Refining a nanobody against a bacterial nucleotidyltransferase domain

The surface covered by this binder is a mixed one: a helical face rich in positive charge, beside the end of a strand and the loop that follows it. It belongs to a bacterial nucleotidyltransferase domain-containing protein, and the binder is a nanobody, a single antibody domain that makes contact mainly through its three CDR loops.

Target sequence: MESENKNLLKLKELVTGFLKDEKVTILVFGSRARKENLPFSDVDIGIMPHNGFSDIKLALLREKIEDSSIPYKVDIVNLAEVSQGFRKEVLKDAVIWKD
Starting binder sequence: QVQLQESGGGSVQAGGSLRLSCVASGSISSLLMVDWYRQAPGKQRELVAGILNTGITYYGDFVKGRFTISRDNAKNTVYLQMDSLKPEDTAVYYCAAFSADPADGDKDYWGHGTQVTVSS

Structure prediction before any mutation:
């Protein structure tokens, strides 16, 4: 529990730091946002770009997470590129990490 | 029930500006989000911009700061200001909305679209 909370905080700091100069909102959604997750469940992260967001930057972020000590599988989604229905469902329960 | 009506489309030369309006028949403040989409012939529909009931805005990557979404709750209207228009912006633009009200269920509301044509 304590180490899992610390790992989630490390992930949050990594993601928000990587994107600190980007005009984006960063969200967590899915089972972790609903507090229905199992230990080491995937972490679902959504990005809402306020001025567009490059696929290259997204790929670089995924690589940085894969190269880290973070023990989760992390799924990162650009919410401007998903279906309306998916975006609606994400926004019902999402927790904001950065606005 | 919410009905959406787009207006403001038309023809303009490259470099020009247009302002699209999306007027809702119900209160726009009760909508979770209002989006503008566009679809050109032979292409998939793509998000242009959106605005949440919280005021957070978001844009498709191709916009690159040229468009601005805003809303006016008193007029029950969402605007899309389009500046520095390019021929690639030629498309039918659609307003779409989603309700936050559980009584509305999972209903999507779509306008009929307004044509934007940008000539070089």

Residues are numbered sequentially along each chain, not by an antibody scheme. On the target, the helical part of the patch offers A80, Q84, R87, K88 and L91, with E89 and K92 close by; the strand offers M48 and P49, and the loop H50 and N51. In the starting binder, L32, M33 and D35 of CDR1 and F98 and D106 of CDR3 faced the helical side, while L52, Y58 and Y59 of CDR2 lay toward the strand and loop. Structures and binding effects alike are computed here; none has been measured.

Each candidate below was built from the best design so far and compared with it.

1. The binder was changed by Y58→D and Y59→T. What followed for binding was a predicted impairment, so the starting design stayed in place. Both residues are in CDR2. Y58 had packed against the target's M48 and R87; Y59 had rested on H50 and paired backbone to backbone with P49. The variant's own pose was too uncertain to show what replaced these contacts. A likely reason is the loss of two broad aromatic rings, since aspartate and threonine cover much less surface.

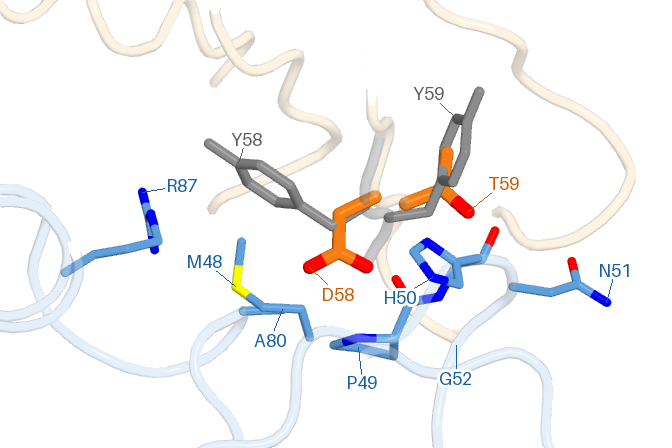
Close-up of Y58→D and Y59→T laid onto the earlier design's pose, with the old side chains in gray, the new ones in orange and target residues including M48, P49, H50 and R87 in blue. Only one of the repeated predictions is pictured each time, with dashes for its possible hydrogen bonds; only those that persist from model to model count as bonds in the text.

2. With M33→E and A103→S in place, predicted binding fell, and the best design so far was kept. M33, in CDR1, had packed on the target's R87 and K88; A103, in CDR3, had no steady contact to lose. The model did not place the variant reliably. Glutamate might have been expected to suit two basic residues, but it gives up methionine's greasy surface, and that loss may have mattered more than the added charge. The edits were not separated.

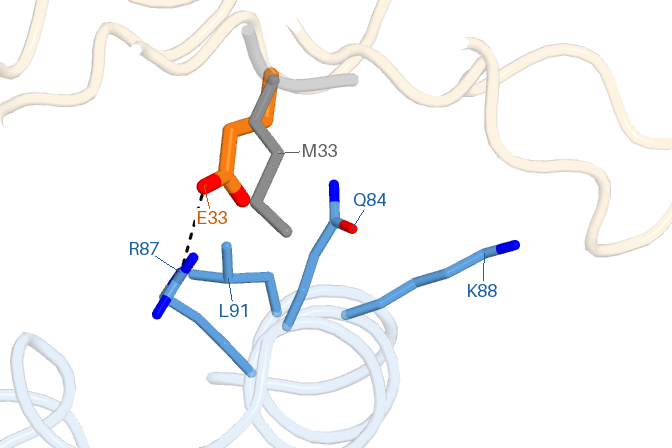
Close-up of M33→E, with Q84, R87, K88 and L91 of the target.

3. For the binder in complex with the target, the variant with L32→Y and F98→I was predicted to be a strongly affinity-enhancing change, and it became the best design so far. Position 32 in CDR1 still packed on the target's K88, and position 98 in CDR3 still packed on Q84 and K88. Elsewhere, D35 now also packed on Q84, and D61 on F53 and S54, while Y37 lost its hydrogen bond to R87. Tyrosine may offer K88 a broader surface than leucine did, but the edits came together and their shares are unknown.

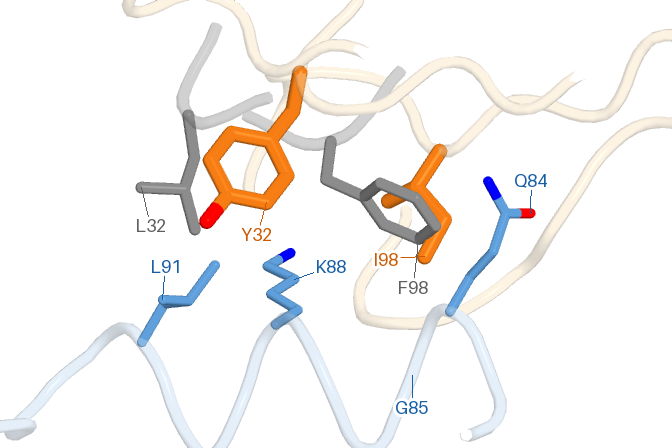
Close-up of L32→Y and F98→I, with Q84, G85, K88 and L91 of the target.

4. Mutant: D35→N with I56→Y; predicted classification: strongly affinity-reducing. The candidate was dropped. D35, in CDR1, had formed a salt bridge with the target's R87 and a hydrogen bond to Q84. I56, in CDR2, had only grazed M48 and H50. No dependable pose came back for the variant, but asparagine is uncharged and cannot form that salt bridge, which probably hurt. The added bulk of Y56 could have contributed as well.

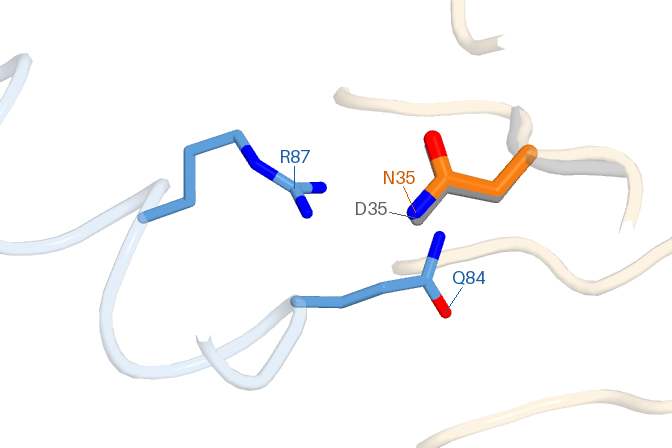
Close-up of D35→N laid onto the earlier design's pose, with Q84 and R87 of the target.

5. The binder was changed by Y59→W and A96→G. What followed for binding was a large predicted impairment, and the best design so far was unchanged. Y59 in CDR2 had packed on the target's H50 and shared a backbone pairing with P49; A96 in CDR3 had made a backbone hydrogen bond to Q84. How the variant sits is unclear. Tryptophan is larger than tyrosine and may not fit the same space, though the glycine edit could equally be involved.

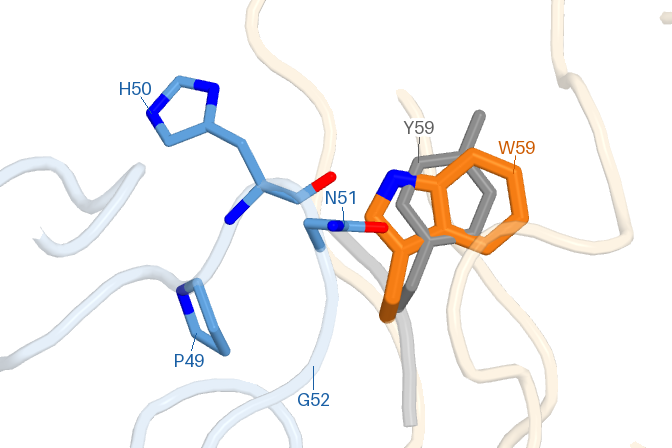
Close-up of Y59→W, with P49, H50, N51 and G52 of the target.

6. With D108→H in place, predicted binding rose, and this candidate became the best design so far. Position 108 is near the end of CDR3, at the rim of the interface. The aspartate had come only loosely near the target's Q84; the histidine was just as loose there and also came near G85. Because this was the only edit, the predicted gain belongs to it. Such light contacts do not really explain it, although histidine's larger side chain may cover slightly more of the surface.

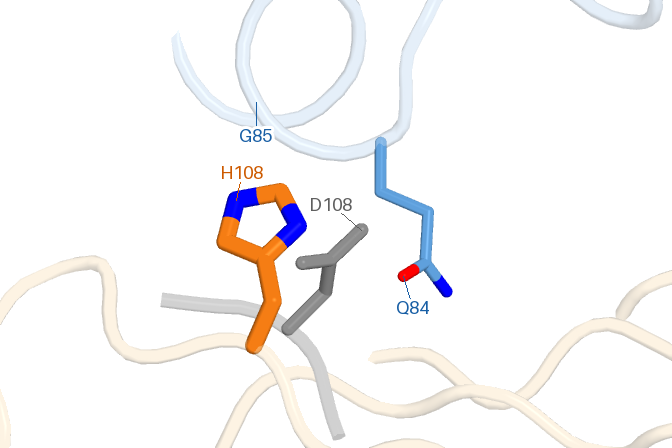
Close-up of D108→H, with Q84 and G85 of the target.

7. For the binder in complex with the target, the variant with I56→T and A97→G was predicted to be a strongly affinity-reducing change, and it was not carried forward. Position 56 in CDR2 kept its faint touch on the target's H50, and position 97 in CDR3 its faint touch on Q84. Y32 gained packing on L91, but D61 lost its hydrogen bond to the backbone of F53. That loss may be part of the cost; the contacts do not otherwise account for so large a drop, or say which edit caused it.

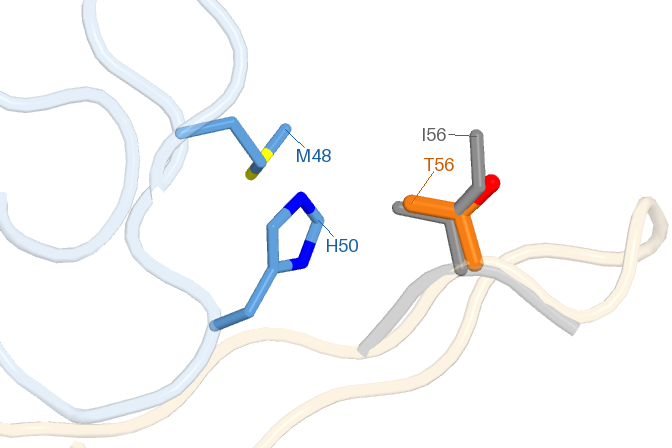
Close-up of I56→T, with M48 and H50 of the target.

8. Mutant: Y32→W with D106→G; predicted classification: strongly affinity-reducing. The best design so far stood. Y32 had packed on the target's K88 from CDR1, while D106 in CDR3 had formed a salt bridge with the same lysine, despite lying near the like-charged E89. The variant could not be placed with confidence. Glycine has no side chain with which to answer K88's charge, a plausible reason for the loss, but the tryptophan's part in it remains open.

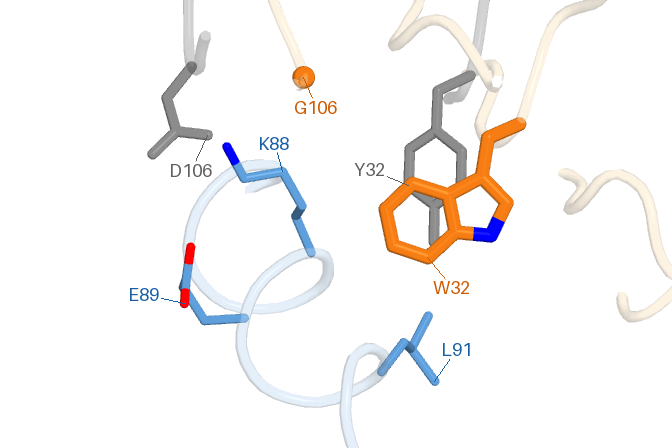
Close-up of Y32→W and D106→G, with K88, E89 and L91 of the target.

9. The binder was changed by T57→S. What followed for binding was no net effect, by prediction, and the best design so far was retained. T57 sits in CDR2, where its backbone hydrogen bonds to the target's H50, and S57 kept that bond. Since the contact comes from the backbone, trimming one methyl group from the side chain probably had little to disturb.

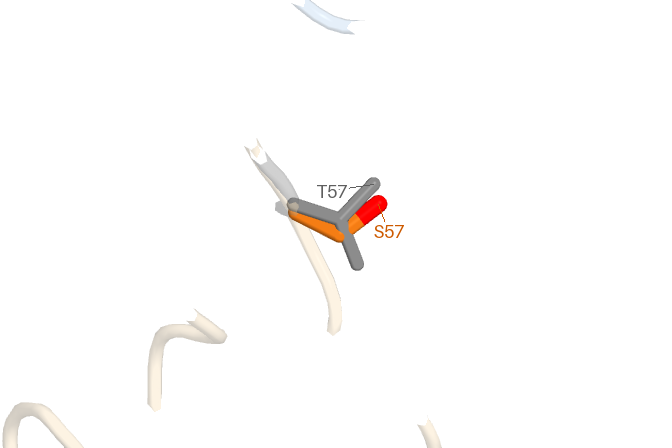
Close-up of T57→S, with no target residue close enough to be drawn.

10. With M33→S in place, predicted binding fell far, and the candidate was set aside. M33 in CDR1 had packed across the target's Q84, R87 and K88. Serine kept only a light touch on Q84 and lost the other two. As the only edit, it ties the predicted loss to this position. Serine is probably too short and too polar to replace methionine's long, greasy side chain.

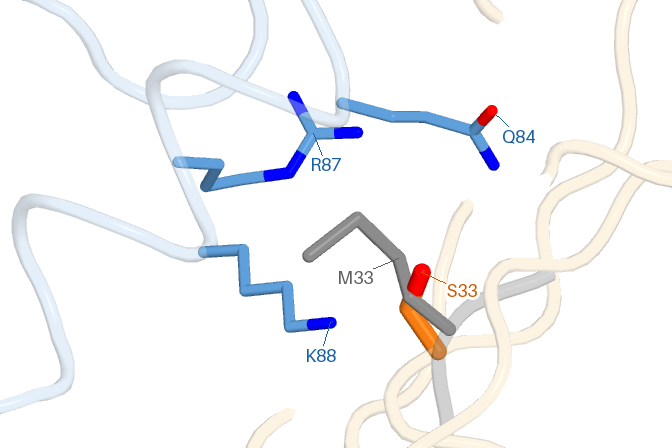
Close-up of M33→S, with Q84, R87 and K88 of the target.

11. For the binder in complex with the target, the variant with Y32→G and D35→F was predicted to be a strongly affinity-reducing change, leaving the best design so far as it was. In CDR1, Y32 had packed on the target's K88, and D35 had bridged to R87 and hydrogen bonded to Q84. The model settled on no clear pose. The pair removes an aromatic ring from one position and a negative charge from the other, and either loss could plausibly weaken the contact with this basic helical face.

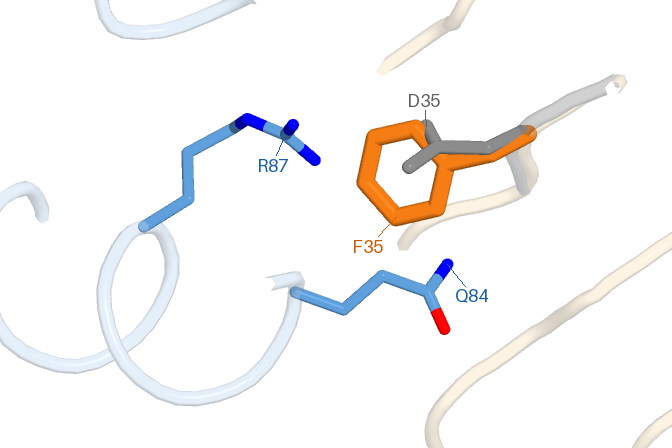
Close-up of D35→F laid onto the earlier design's pose, with Q84 and R87 of the target.

12. Mutant: I56→V with A97→M; predicted classification: strongly affinity-reducing. It was not adopted. Valine at 56 in CDR2 still brushed the target's H50, and methionine at 97 in CDR3 still brushed Q84. M33 even gained a backbone hydrogen bond to Q84. Nothing in these contacts explains the large predicted drop, and it cannot be assigned to either edit.

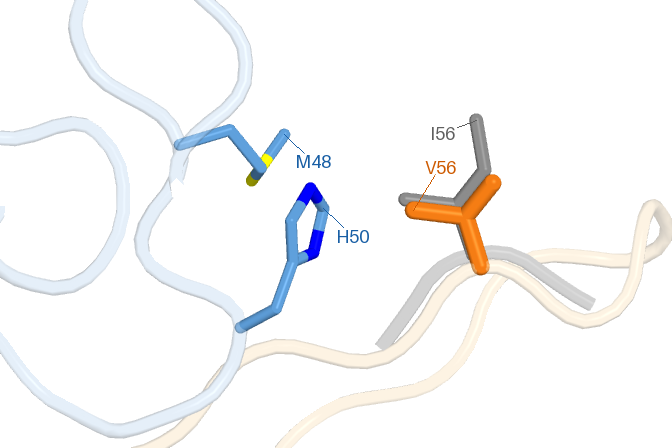
Close-up of I56→V, with M48 and H50 of the target.

13. The binder was changed by T57→F and D106→V. What followed for binding was a large predicted impairment, and the best design so far held its place. T57 in CDR2 had made its backbone hydrogen bond to the target's H50, and D106 in CDR3 its salt bridge with K88. The variant's pose was not reliable. Valine carries no charge to pair with K88, which is probably costly; the bulky phenylalanine may have added to the damage.

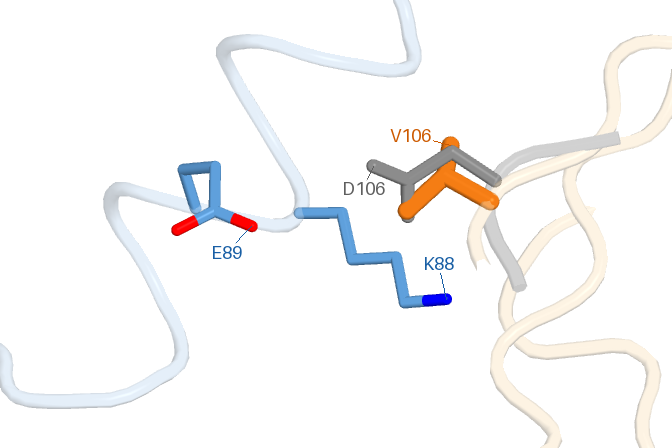
Close-up of D106→V laid onto the earlier design's pose, with K88 and E89 of the target.

14. With A97→G and K107→A in place, predicted binding rose, and the candidate became the best design so far. Both positions are in CDR3. G97 still only brushed the target's Q84, and position 107 had no steady contact before or after. The changes appeared at their neighbors: Y32 now packed on L91 as well as K88, and D106 no longer sat close to the like-charged E89. Relief of that repulsion may have helped, but the edits were not tested apart.

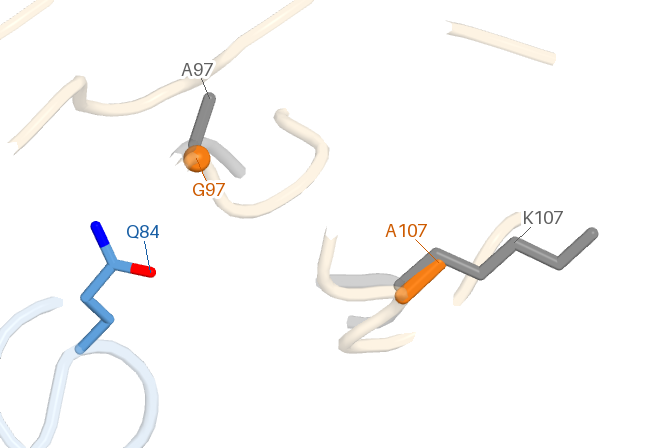
Close-up of A97→G and K107→A, with Q84 of the target.

15. For the binder in complex with the target, the variant with G97→A and I98→F was predicted to be a strongly affinity-reducing change, and it was rejected. In CDR3, F98 packed on the target's Q84, G85 and K88, reaching further than I98 had. M33 and H108 also gained hydrogen bonds to Q84. Against that, Y32 lost its packing on K88 and L91, and Y58 its packing on A80. The larger phenylalanine may have displaced its neighbors, though the alanine was changed alongside it.

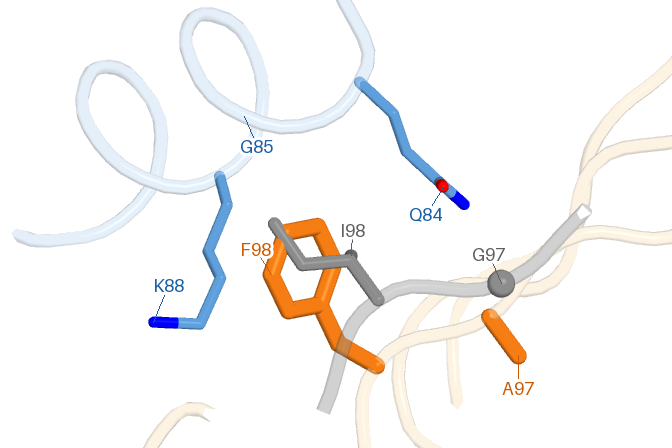
Close-up of G97→A and I98→F, with Q84, G85 and K88 of the target.

16. Mutant: Y32→W with I98→Y; predicted classification: strongly affinity-reducing. The best design so far was left unchanged. Y32 in CDR1 had packed on the target's K88 and L91, and I98 in CDR3 on Q84 and K88. The variant's placement was too uncertain to compare. Both edits enlarge side chains that face K88, so crowding is a reasonable guess, but not one the contacts can confirm.

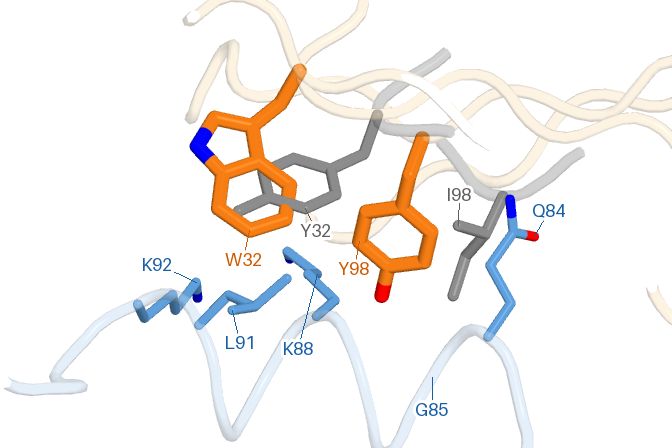
Close-up of Y32→W and I98→Y, with Q84, G85, K88, L91 and K92 of the target.

The overall best was therefore the candidate from paragraph 14, which carries L32→Y, F98→I, D108→H, A97→G and K107→A. It was predicted to bind far better than the starting design, and its modelled interface is confident.

Best binder sequence: QVQLQESGGGSVQAGGSLRLSCVASGSISSLYMVDWYRQAPGKQRELVAGILNTGITYYGDFVKGRFTISRDNAKNTVYLQMDSLKPEDTAVYYCAGISADPADGDAHYWGHGTQVTVSS

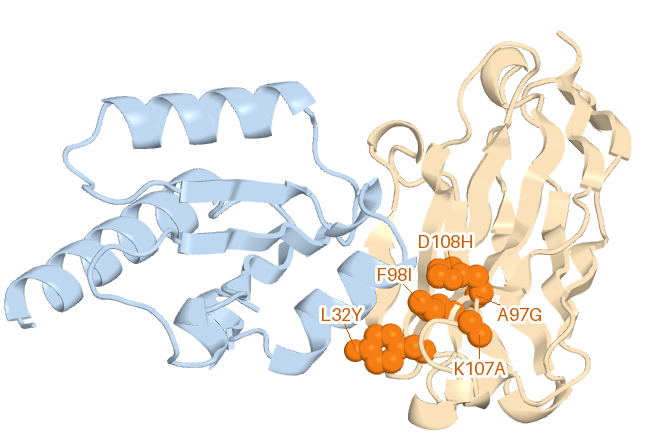
The whole complex, with the target in pale blue, the binder in pale orange and the side chains that differ from the start as orange spheres.

What the predictions favor for this target is a binder that meets the basic helical face with both negative charge and well-fitted packing. D35 pairs with R87 and D106 with K88. Every replacement tried at either position removed the charge and was predicted to do much worse, though always alongside another edit. Between them, M33 should stay long and greasy: serine alone was predicted to be far worse, and glutamate, in a pair, also lost.

Tyrosine at 32 and isoleucine at 98 look like a good match for K88 and its neighbors Q84 and L91. They arrived together, and larger side chains at either position lost only in combinations, so crowding there is a caution, not a rule. Histidine at 108 was favored on its own merits. Glycine at 97 with alanine at 107 was favored as a pair, but the same glycine alongside I56→T was not.

Toward the strand and loop, the predictions favor keeping tyrosines at 58 and 59 to cover M48 and H50, and a small residue at 57, where threonine and serine served equally well and the backbone makes the contact. D61 adds a hydrogen bond to the backbone of F53. Isoleucine at 56 is best left alone for now: it touches the target only lightly, yet every candidate that changed it was predicted to lose heavily, always with a second edit that may share the blame.